# Ribonuclease VapC and a nanobody, one trial at a time

Q: What is distinctive about this site on the target?

A: Pro17 stands out. It sits in a loop that is unusually rich in proline, between Pro15 and Pro19, with Pro12 on the helix just before. These rigid, nonpolar residues border helices carrying leucines, alanines, Arg53 and His57. The target is ribonuclease VapC from Ruania, the toxin half of a toxin-antitoxin pair.

Target sequence: MIVVDTNVLSEPLRPSPDPLVLAWLAGHQQQIALTTISIAELLYGARRLPKGRGQSHLLAAIDQLVESAADRLYDFDRAAAASYASLRSERDRAGQPGATEDLMIAGICRVHHASLATRNGRDFLGCGLQLIDPWSPHTTQP

The binder is a nanobody, whose three variable loops are called CDR1, CDR2 and CDR3. Residues are numbered sequentially along each chain, not by an antibody scheme.

Starting binder sequence: QVQLVESGGGLVQPGRSLRLSCAASGYDFSDLSTAWYRQAPGKQRELVASISTNGGTYYADSVKGRFTISRDNGKNTVYLQMNSLKPEDTAVYYCNVAILPYWGQGTQVTVSS

Co-folded model of the target and the binder:
């Protein structure tokens, strides 16, 4: 299973999505997992938009993503919380603090033994994850 | 439930045209980017064209200038107009909506003399 971060997950929602990322998503859709952390970030981003047709369409698109991935949606549960706490503690001791949401996603990935697809792999270095960059042709081969 | 149904494929001679359709039920095409993909025998599925939420388009170099993607929101349908067809365009064509795991049977396009 490959967990996608918020940036990867949001690409199909963008006005000018990168076609390599679209092709990567289509080629791996049975291997892709989502996290409730990424869904929270998408929903927050949508709720910041002005009320109207644009916001309503984006909220509907996010609901479709959640419904379609219900069996591949990973929660930030008790095991993920323990994994997150260990990761954050290790990174703080190493002087390499990370964003809370990123370390929560990394914790989820470790619980499920999942790879992480992200554009910002440097933010996840030292988390013990296999990293994939869908924007790089060398990492998007089927 | 979301369903995507491709149609409009067939057997045609080189230089001819076909128009593919992708009809959706349970989904509004304006909500996510939609793309056409194709898969020739023994090859990987490749992106052919995409249309974004605001109507922006992308085309693979192999089809640019010959193929046109469009969306009719009134009919909730995405089209692929394929002109000047070549034998290398022979494939099963699929539409897909981003990360959604809904693939239809596709529609076969065969270009041969």
């Amino acid at each position: 299973m490959i967990v996608v971060d918020t940036n990867v997950l949001s690409e199909p929602l963008r006005p000018s999505p990168d076609p390599l990322v679209l092709a990567w998503l289509a080629g791996h859709q049975q291997q892709i997992a989502l996290t409730t952390i990424s869904i929270a970030e998408l929903l927050y981003g949508a709720r910041r938009l002005p009320k109207g047709r644009g916001q309503s369409h984006l909220l509907a698109a996010i609901d479709q993503l959640v419904e379609s991935a219900a069996d591949r949606l990973y929660d930030f549960d008790r095991a993920a919380a323990a994994s997150y706490a260990s990761l954050r503690s290790e990174r703080d001791r190493a002087g390499q603090p990370g964003a809370t949401e990123d370390l929560m996603i990394a914790g989820i990935c470790r619980v499920h033994h999942a790879s992480l697809a992200t554009r910002n792999g440097r933010d996840f270095l030292g988390c013990g994850l296999q990293l994939i960059d869908p924007w790089s042709p060398h990492t998007t081969q089927p | 439930q979301v369903q995507l149904v491709e149609s409009g494929g067939g057997l045609v001679q080189p230089g001819r045209s076909l128009r593919l359709s992708c009809a959706a039920s349970g989904y509004d095409f304006s909500d996510l980017s939609t793309a056409w993909y194709r898969q020739a025998p023994g090859k990987q599925r490749e992106l052919v064209a995409s249309i974004s939420t605001n109507g922006g388009t992308y085309y693979a170099d192999s089809v640019k200038g010959r193929f046109t993607i469009s969306r009719d929101n009134g009919k909730n349908t995405v089209y692929l107009q394929m002109n000047s067809l070549k034998p290398e365009d022979t494939a099963v064509y699929y539409c897909n909506v981003a990360i959604l795991p809904y693939w239809g049977q596709g529609t076969q396009v065969t270009v041969s003399s």

Q: How far can the outcomes be trusted?

A: Structures and changes in binding alike are computed predictions; nothing here is a laboratory measurement. The starting design also has no reliable modelled placement on the target, so its contacts cannot be described.

## CDR2 beside the proline loop

Q: Trial 1 makes one replacement in the binder's CDR2, Thr53 to Arg. A small polar side chain becomes a long, positively charged one. The old residue has no dependable contacts to report. Does the charge help?

A: The replacement is computed to be neutral, and the baseline keeps Thr53. Arg53 has no dependable modelled position either, so the contacts offer no explanation.

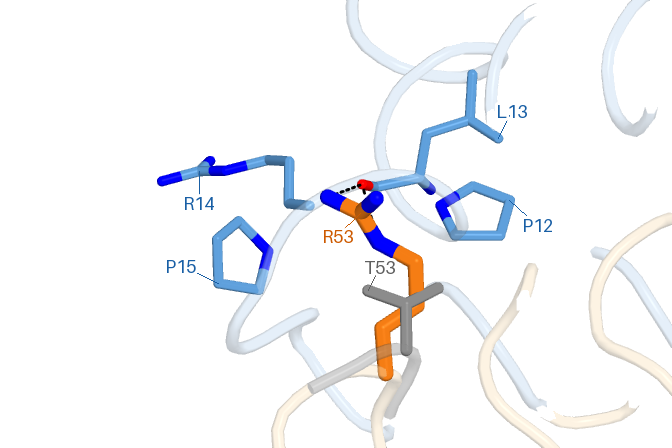
Close-up of Thr53 to Arg, with the old side chain in gray, the new one in orange and target residues Pro12, Leu13, Arg14 and Pro15 in blue. The close-ups each come from a single predicted structure, whose polar contacts are dashed; some don't hold up in repeat predictions, and the text doesn't count them.

## CDR1 and the tip of CDR3

Q: Trial 2 pairs Ser30 to Leu in CDR1 with Leu100 to Gln in CDR3. One position turns nonpolar and the other turns polar. Neither old residue has a trustworthy contact. What does the exchange do?

A: Predicted binding is weaker, so Ser30 and Leu100 stay. The new side chains are not placed reliably, which leaves the reason open, and the pairing hides which replacement matters.

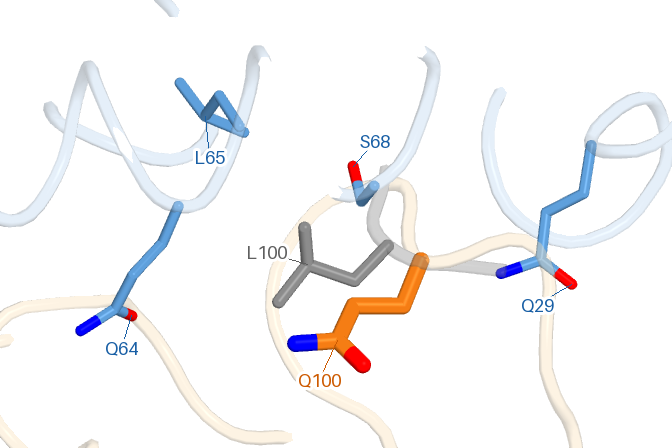
Close-up of Leu100 to Gln, with target residues Gln29, Gln64, Leu65 and Ser68 drawn.

Q: Trial 3 makes two replacements in CDR1, Gly26 to Trp and Ser33 to Thr. The first adds a large aromatic ring where there was no side chain; the second adds a single methyl group. The old contacts are again unknown. Is either addition useful?

A: Together they are computed to be favorable, and both join the baseline. The complex now has a usable modelled pose, in which Thr33 rests against the target's Pro17 while Trp26 has no lasting contact. The extra methyl probably suits nonpolar proline, but the trial cannot divide the credit.

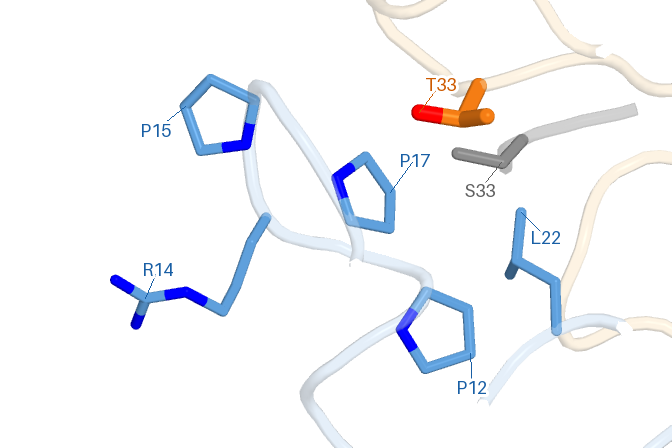
Close-up of Ser33 to Thr, with target residues Pro12, Arg14, Pro15, Pro17 and Leu22 drawn.

## Tyr58 of CDR2 and the base of CDR3

Q: Trial 4 combines Tyr58 to Arg in CDR2 with Pro101 to Asp in CDR3. Tyr58 lies against the target's Pro19. Pro101 sits against Gln29 and Ser68, and its backbone hydrogen-bonds to Gln29. Can charged side chains take over?

A: Predicted binding is weaker, and the baseline is unchanged. Neither new residue keeps a reliable position. A plausible reason is that both replacements bring charge to places filled by uncharged side chains, though their effects cannot be separated.

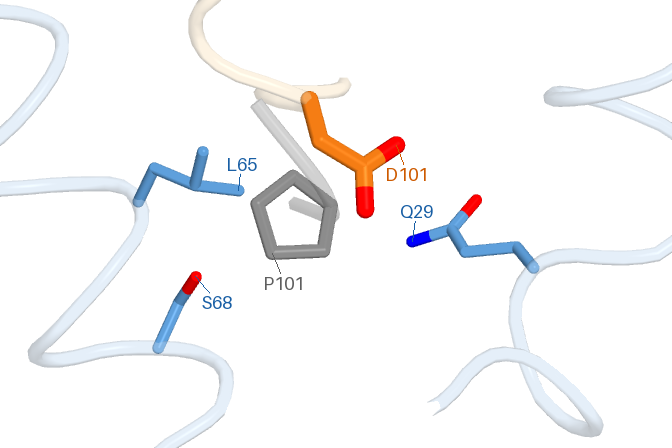
Close-up of Pro101 to Asp, laid onto the earlier design's pose, with target residues Gln29, Leu65 and Ser68 drawn.

Q: Trial 5 tries methionine twice, as Tyr58 to Met and Ile99 to Met. Tyr58 still covers Pro19, while Ile99 in CDR3 nestles against Pro12, Leu13 and Ala61. Is a flexible nonpolar chain good enough at both places?

A: The pair is computed to be unfavorable, so Tyr58 and Ile99 remain. The model again loses a dependable placement for both. Methionine keeps the nonpolar character but gives up tyrosine's aromatic ring, which may matter at 58; the share due to 99 is unknown.

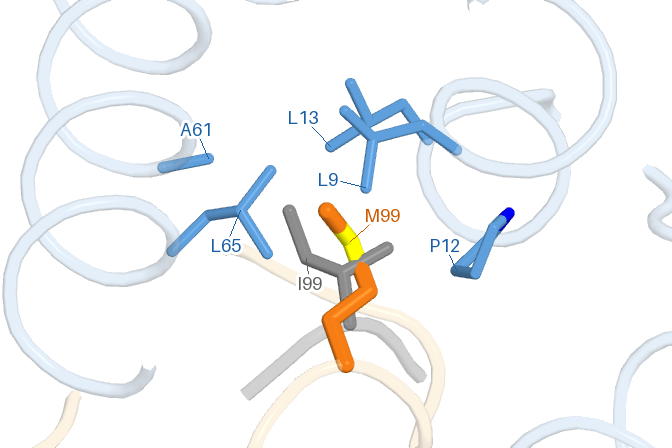
Close-up of Ile99 to Met, with target residues Leu9, Pro12, Leu13, Ala61 and Leu65 drawn.

## CDR3 between Gln29 and Ser68

Q: Trial 6 changes two neighbors, Leu100 to His and Pro101 to Phe. Leu100 only grazes Ala61, Gln64 and Leu65. Pro101 has the Gln29 and Ser68 contacts described above. What does an aromatic pair do here?

A: Predicted binding is stronger, and both replacements are carried forward. Phe101 now reaches Gln29, Ile32, Leu34, Leu65, Ser68 and Ala69, with its backbone hydrogen-bonding to Ser68 instead of Gln29. His100 makes only light contact with Gln64 and Ser68. The large nonpolar ring likely suits Ile32, Leu34 and Leu65, although the two changes arrive together.

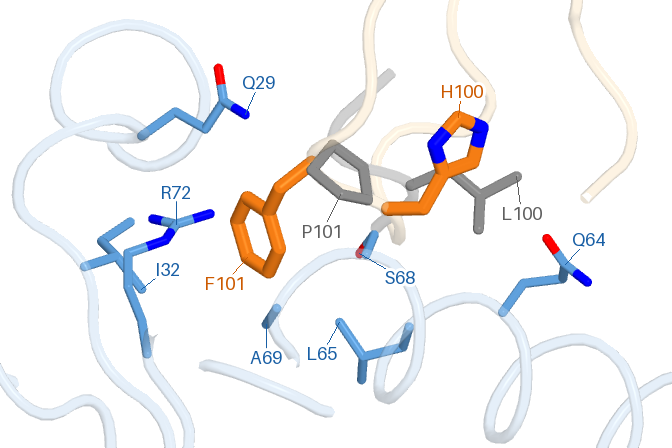
Close-up of Pro101 to Phe and Leu100 to His, with target residues Gln29, Ile32, Gln64, Leu65, Ser68, Ala69 and Arg72 drawn.

Q: Trial 7 revisits the same neighbors with His100 to Gln and Phe101 to Tyr. His100 has its light touch on Gln64 and Ser68, and Phe101 its broad nonpolar contact. Does a hydroxyl on the ring make a difference?

A: This pair is computed to be unfavorable, and His100 and Phe101 stay. Tyr101 keeps Ser68 and Ala69 but leaves Ile32, Leu34 and Leu65, and its backbone bonds to Gln29. Gln100 finds no lasting partner, and the binder's Gln44 loses a hydrogen bond to the backbone of Gly27. The polar hydroxyl may fit poorly among nonpolar residues, but Gln100 could contribute too.

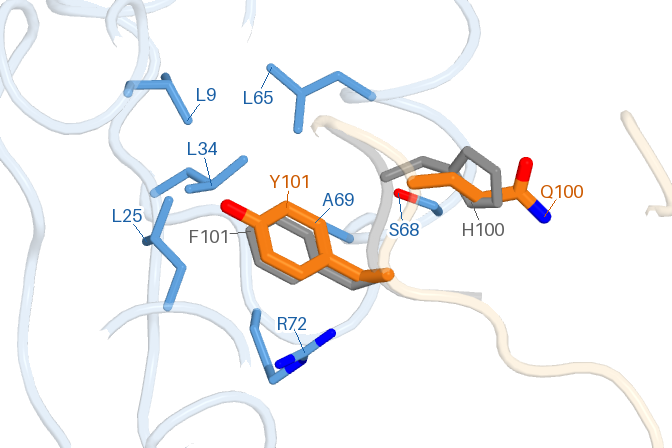
Close-up of Phe101 to Tyr and His100 to Gln, with target residues Leu9, Leu25, Leu34, Leu65, Ser68, Ala69 and Arg72 drawn.

## CDR1 over Arg53 and His57

Q: Trial 8 replaces two CDR1 residues, Asp31 to Tyr and Leu32 to Phe. Asp31 hydrogen-bonds to the target's His57 and lies against it. Leu32 makes slight contact with Leu13 and Ala61. Is it worth trading a charge and its hydrogen bond for aromatic surface?

A: Predicted binding is stronger, and the baseline takes both. Tyr31 spreads over Arg53, Gly54 and His57, and Phe32 settles against Leu13, His57 and Ala61. His100 also gains contact with Gln64. The larger aromatic surface probably outweighs the lost bond, though the trial does not show which ring matters more.

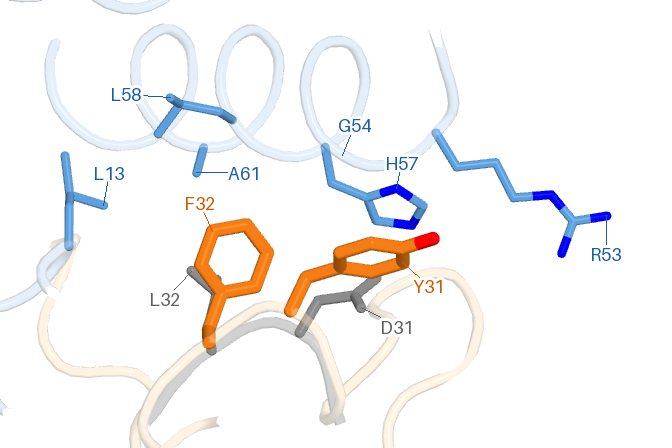
Close-up of Asp31 to Tyr and Leu32 to Phe, with target residues Leu13, Arg53, Gly54, His57, Leu58 and Ala61 drawn.

## Position 99 and its neighbors in CDR2

Q: Trial 9 joins Thr53 to Lys in CDR2 with Ile99 to Val in CDR3. Thr53 grazes Pro15. Ile99 now touches Leu13, Ala61 and Leu65. Can a longer chain at 53 accompany a shorter one at 99?

A: The combination is computed to be unfavorable, and neither replacement is kept. Lys53 does settle against Pro15, with a hydrogen bond between the two backbones. Val99 keeps Leu13 and Ala61 but loses Leu65, and His100 loses Gln64. Valine's smaller size may explain the lost reach, but lysine cannot be cleared of blame.

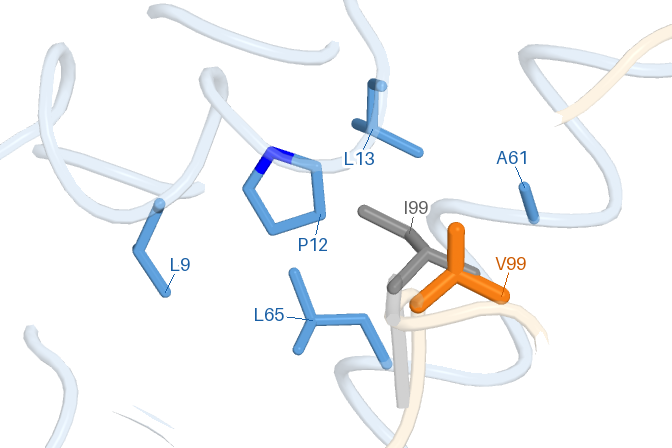
Close-up of Ile99 to Val, with target residues Leu9, Pro12, Leu13, Ala61 and Leu65 drawn.

Q: Trial 10 makes a single replacement, Tyr58 to Ile. Tyr58 covers the target's Pro19. Will a branched nonpolar side chain do the same job?

A: Predicted binding is much weaker, and Tyr58 stays. Ile58 still touches Pro19, and the only other loss is contact between Ile99 and Ala61. Losing the aromatic ring is the likely cause, yet these small changes in contact do not account for so large an effect.

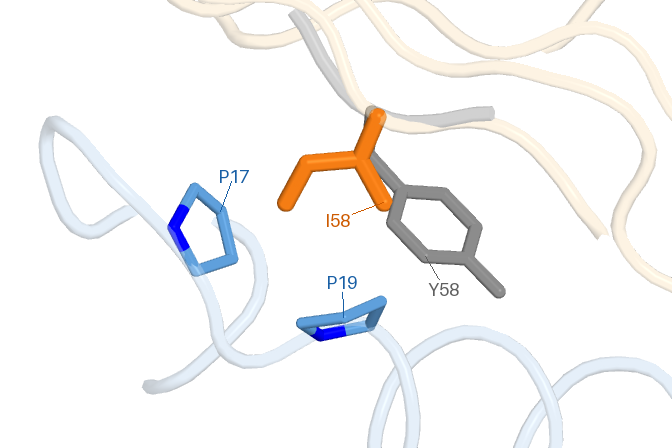
Close-up of Tyr58 to Ile, with target residues Pro17 and Pro19 drawn.

Q: Trial 11 changes only Ile99 to Asn. Ile99 lies against Leu13, Ala61 and Leu65, so a polar side chain enters a largely nonpolar spot. What follows?

A: The replacement is computed to be favorable, and Asn99 enters the baseline. It keeps Leu65 and gains a hydrogen bond to Ser68. Elsewhere, Tyr31 bonds to Arg53, Thr33 bonds to the backbone of Pro15, and Arg45 meets Ala26. In exchange, His100 leaves Gln64 and Phe101 gives up its contacts with Gln29, including a backbone hydrogen bond. A polar partner for Ser68 is the likeliest benefit.

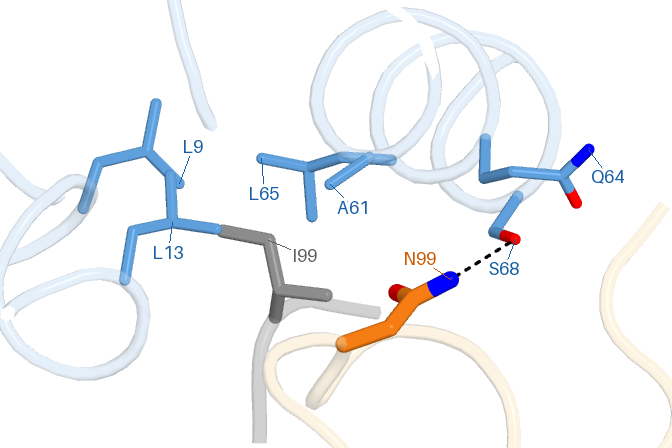
Close-up of Ile99 to Asn, with target residues Leu9, Leu13, Ala61, Gln64, Leu65 and Ser68 drawn.

## Polar partners at Arg53 and Ser68

Q: Trial 12 pairs Tyr31 to Phe with Asn99 to Pro. Tyr31 hydrogen-bonds to Arg53 and lies over Arg53, Gly54 and His57. Asn99 touches Leu65 and bonds to Ser68. Are the hydrogen bonds needed if nonpolar contact remains?

A: Predicted binding is weaker, so Tyr31 and Asn99 stay. Phe31 covers the same three residues without the bond. Pro99 touches Pro12, Leu13 and Leu65 but no longer bonds to Ser68. Other contacts shift both ways. Losing two polar partners is a reasonable explanation, with the shares unknown.

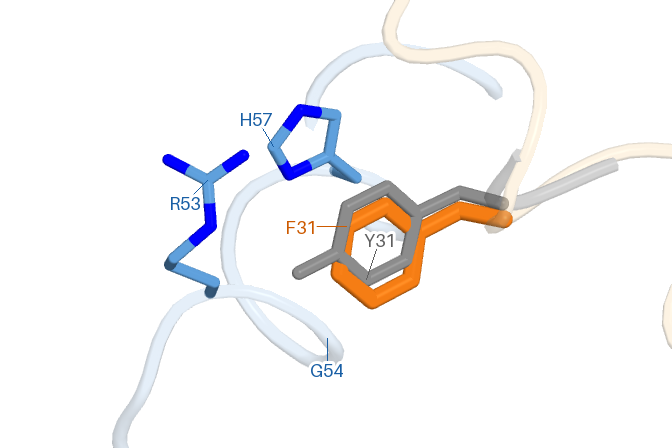
Close-up of Tyr31 to Phe, with target residues Arg53, Gly54 and His57 drawn.

Q: Trial 13 tests Asn99 to Gly alone, removing the side chain that meets Leu65 and Ser68. Can the loop manage without it?

A: The replacement is computed to be unfavorable, and Asn99 remains. Gly99 merely brushes Pro12 and Leu65. Phe101 gains a backbone hydrogen bond to Ser68, but Arg45 loses its contacts with Ala26 and Gly27. The missing side chain, with its bond to Ser68, is the probable cause.

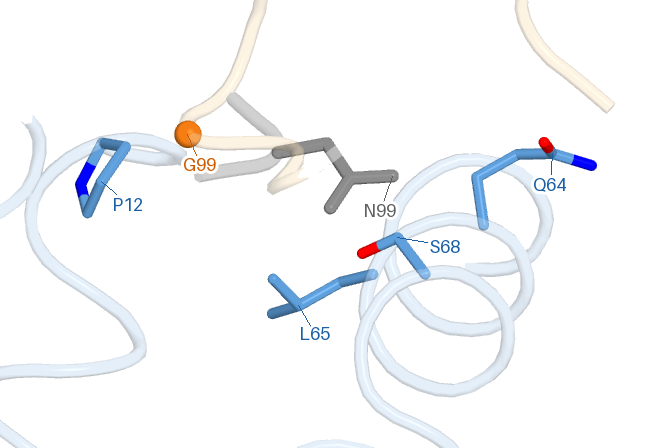
Close-up of Asn99 to Gly, with target residues Pro12, Gln64, Leu65 and Ser68 drawn.

## Aromatic size at 101, and position 58

Q: Trial 14 combines Tyr58 to Ile with Phe101 to Trp. Tyr58 covers Pro19; Phe101 touches Ile32, Ala33, Leu34, Leu65, Ser68 and Ala69. Does a bigger ring at 101 pay off in this company?

A: Predicted binding is much weaker, and both old residues are retained. Trp101 reaches Leu9 but loses Ala33, Ser68 and Ala69, while Gln44 and Arg45 lose their bonds to Gly27. Tryptophan may be too bulky, but Ile58 alone is also strongly unfavorable in trial 10, so tryptophan's own effect stays unclear.

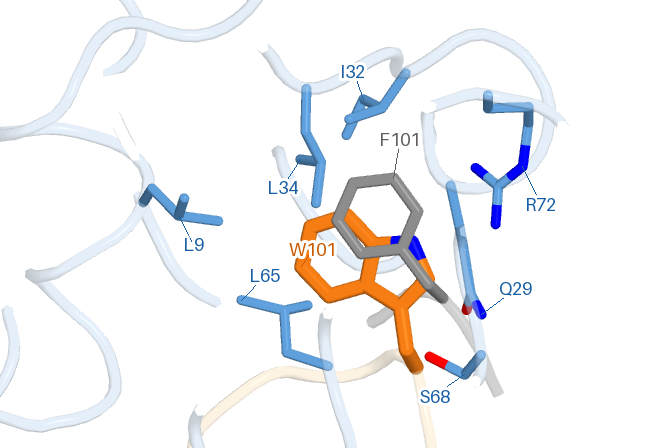
Close-up of Phe101 to Trp, with target residues Leu9, Gln29, Ile32, Leu34, Leu65, Ser68 and Arg72 drawn.

Q: Trial 15 makes one replacement, Tyr58 to Lys, again at the residue facing Pro19. Is a long charged chain acceptable?

A: It is computed to be unfavorable, so Tyr58 stays. Lys58 still touches Pro19, and Ser52 gains contact with Ser16. The likely problem is a charged chain standing in for an aromatic ring beside nonpolar proline.

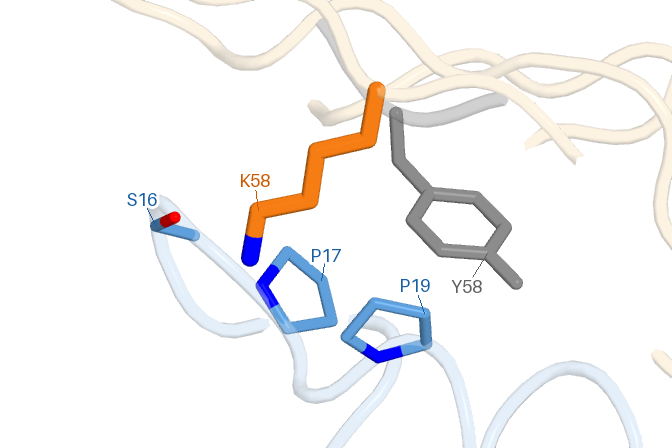
Close-up of Tyr58 to Lys, with target residues Ser16, Pro17 and Pro19 drawn.

## CDR1 against Pro15 and Pro17

Q: Trial 16 alters CDR1 twice, with Tyr27 to Val and Thr33 to Met. Tyr27 grazes Ala61. Thr33 hydrogen-bonds to the backbone of Pro15 and rests on Pro17. Can nonpolar side chains replace both?

A: Predicted binding is much weaker, and the baseline stands. Neither new residue has a dependable position. Methionine's side chain cannot readily supply the hydrogen bond threonine makes, which may contribute, but Val27 is not ruled out.

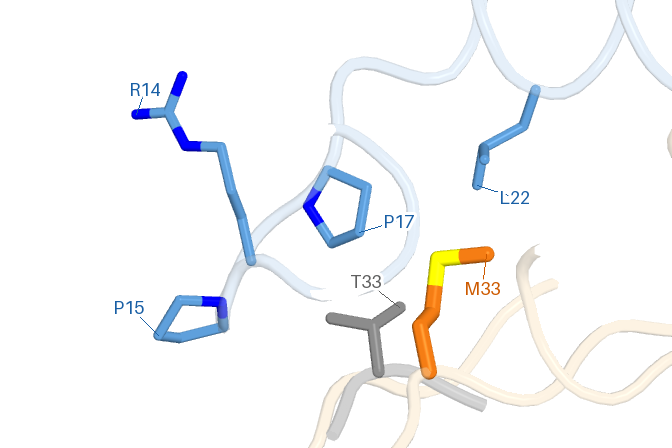
Close-up of Thr33 to Met, with target residues Arg14, Pro15, Pro17 and Leu22 drawn.

## What this target wants from a binder

Q: Which design is the overall best?

A: It is the baseline set in trial 11, carrying Trp26, Tyr31, Phe32, Thr33, Asn99, His100 and Phe101. Its predicted binding is much stronger than the starting design's.

Final binder sequence: QVQLVESGGGLVQPGRSLRLSCAASWYDFSYFTTAWYRQAPGKQRELVASISTNGGTYYADSVKGRFTISRDNGKNTVYLQMNSLKPEDTAVYYCNVANHFYWGQGTQVTVSS

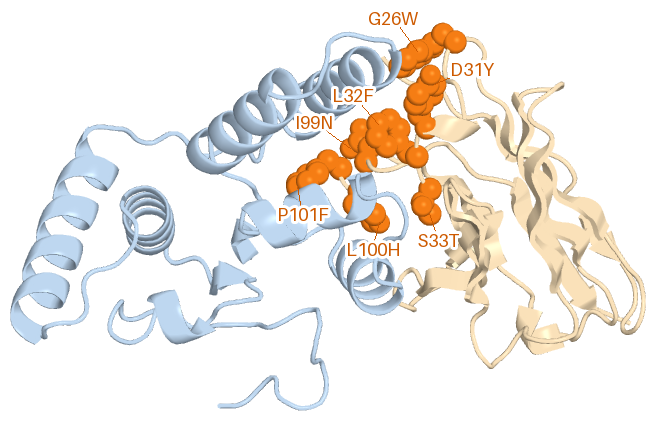
The whole final complex, with the target in pale blue, the binder in pale orange and the side chains that differ from the start as orange spheres.

Q: What do the predictions favor at each position?

A: At 58, they favor tyrosine against Pro19. Isoleucine and lysine each fail alone, and arginine and methionine fail in pairs; other aromatic residues are untested. At 99, they favor asparagine, which meets both Leu65 and Ser68. Glycine is worse alone, and proline is worse in a pair.

At 101, phenylalanine looks best among Ile32, Leu34 and Leu65. Aspartate, tyrosine and tryptophan all do worse, but always alongside another replacement. In CDR1, Tyr31 over Arg53 and His57, Phe32 against Leu13 and Ala61, and Thr33 at Pro15 and Pro17 form a promising set, though each arrived with a partner. The values of Trp26 and His100 are likewise unproven. Position 53 offers little: arginine is neutral, and lysine appears only in a weaker pair.

The unchanged framework also contributes in the model, with Gln44 and Arg45 at Gly27, Leu47 at Pro19 and Ala23, and Gln1 at Glu67. The predictions therefore favor aromatic side chains over the prolines and the nonpolar patches, with small polar groups placed to meet Ser68 and the backbone of Pro15. They advise against charge at 58, and against trimming away the side chain at 99.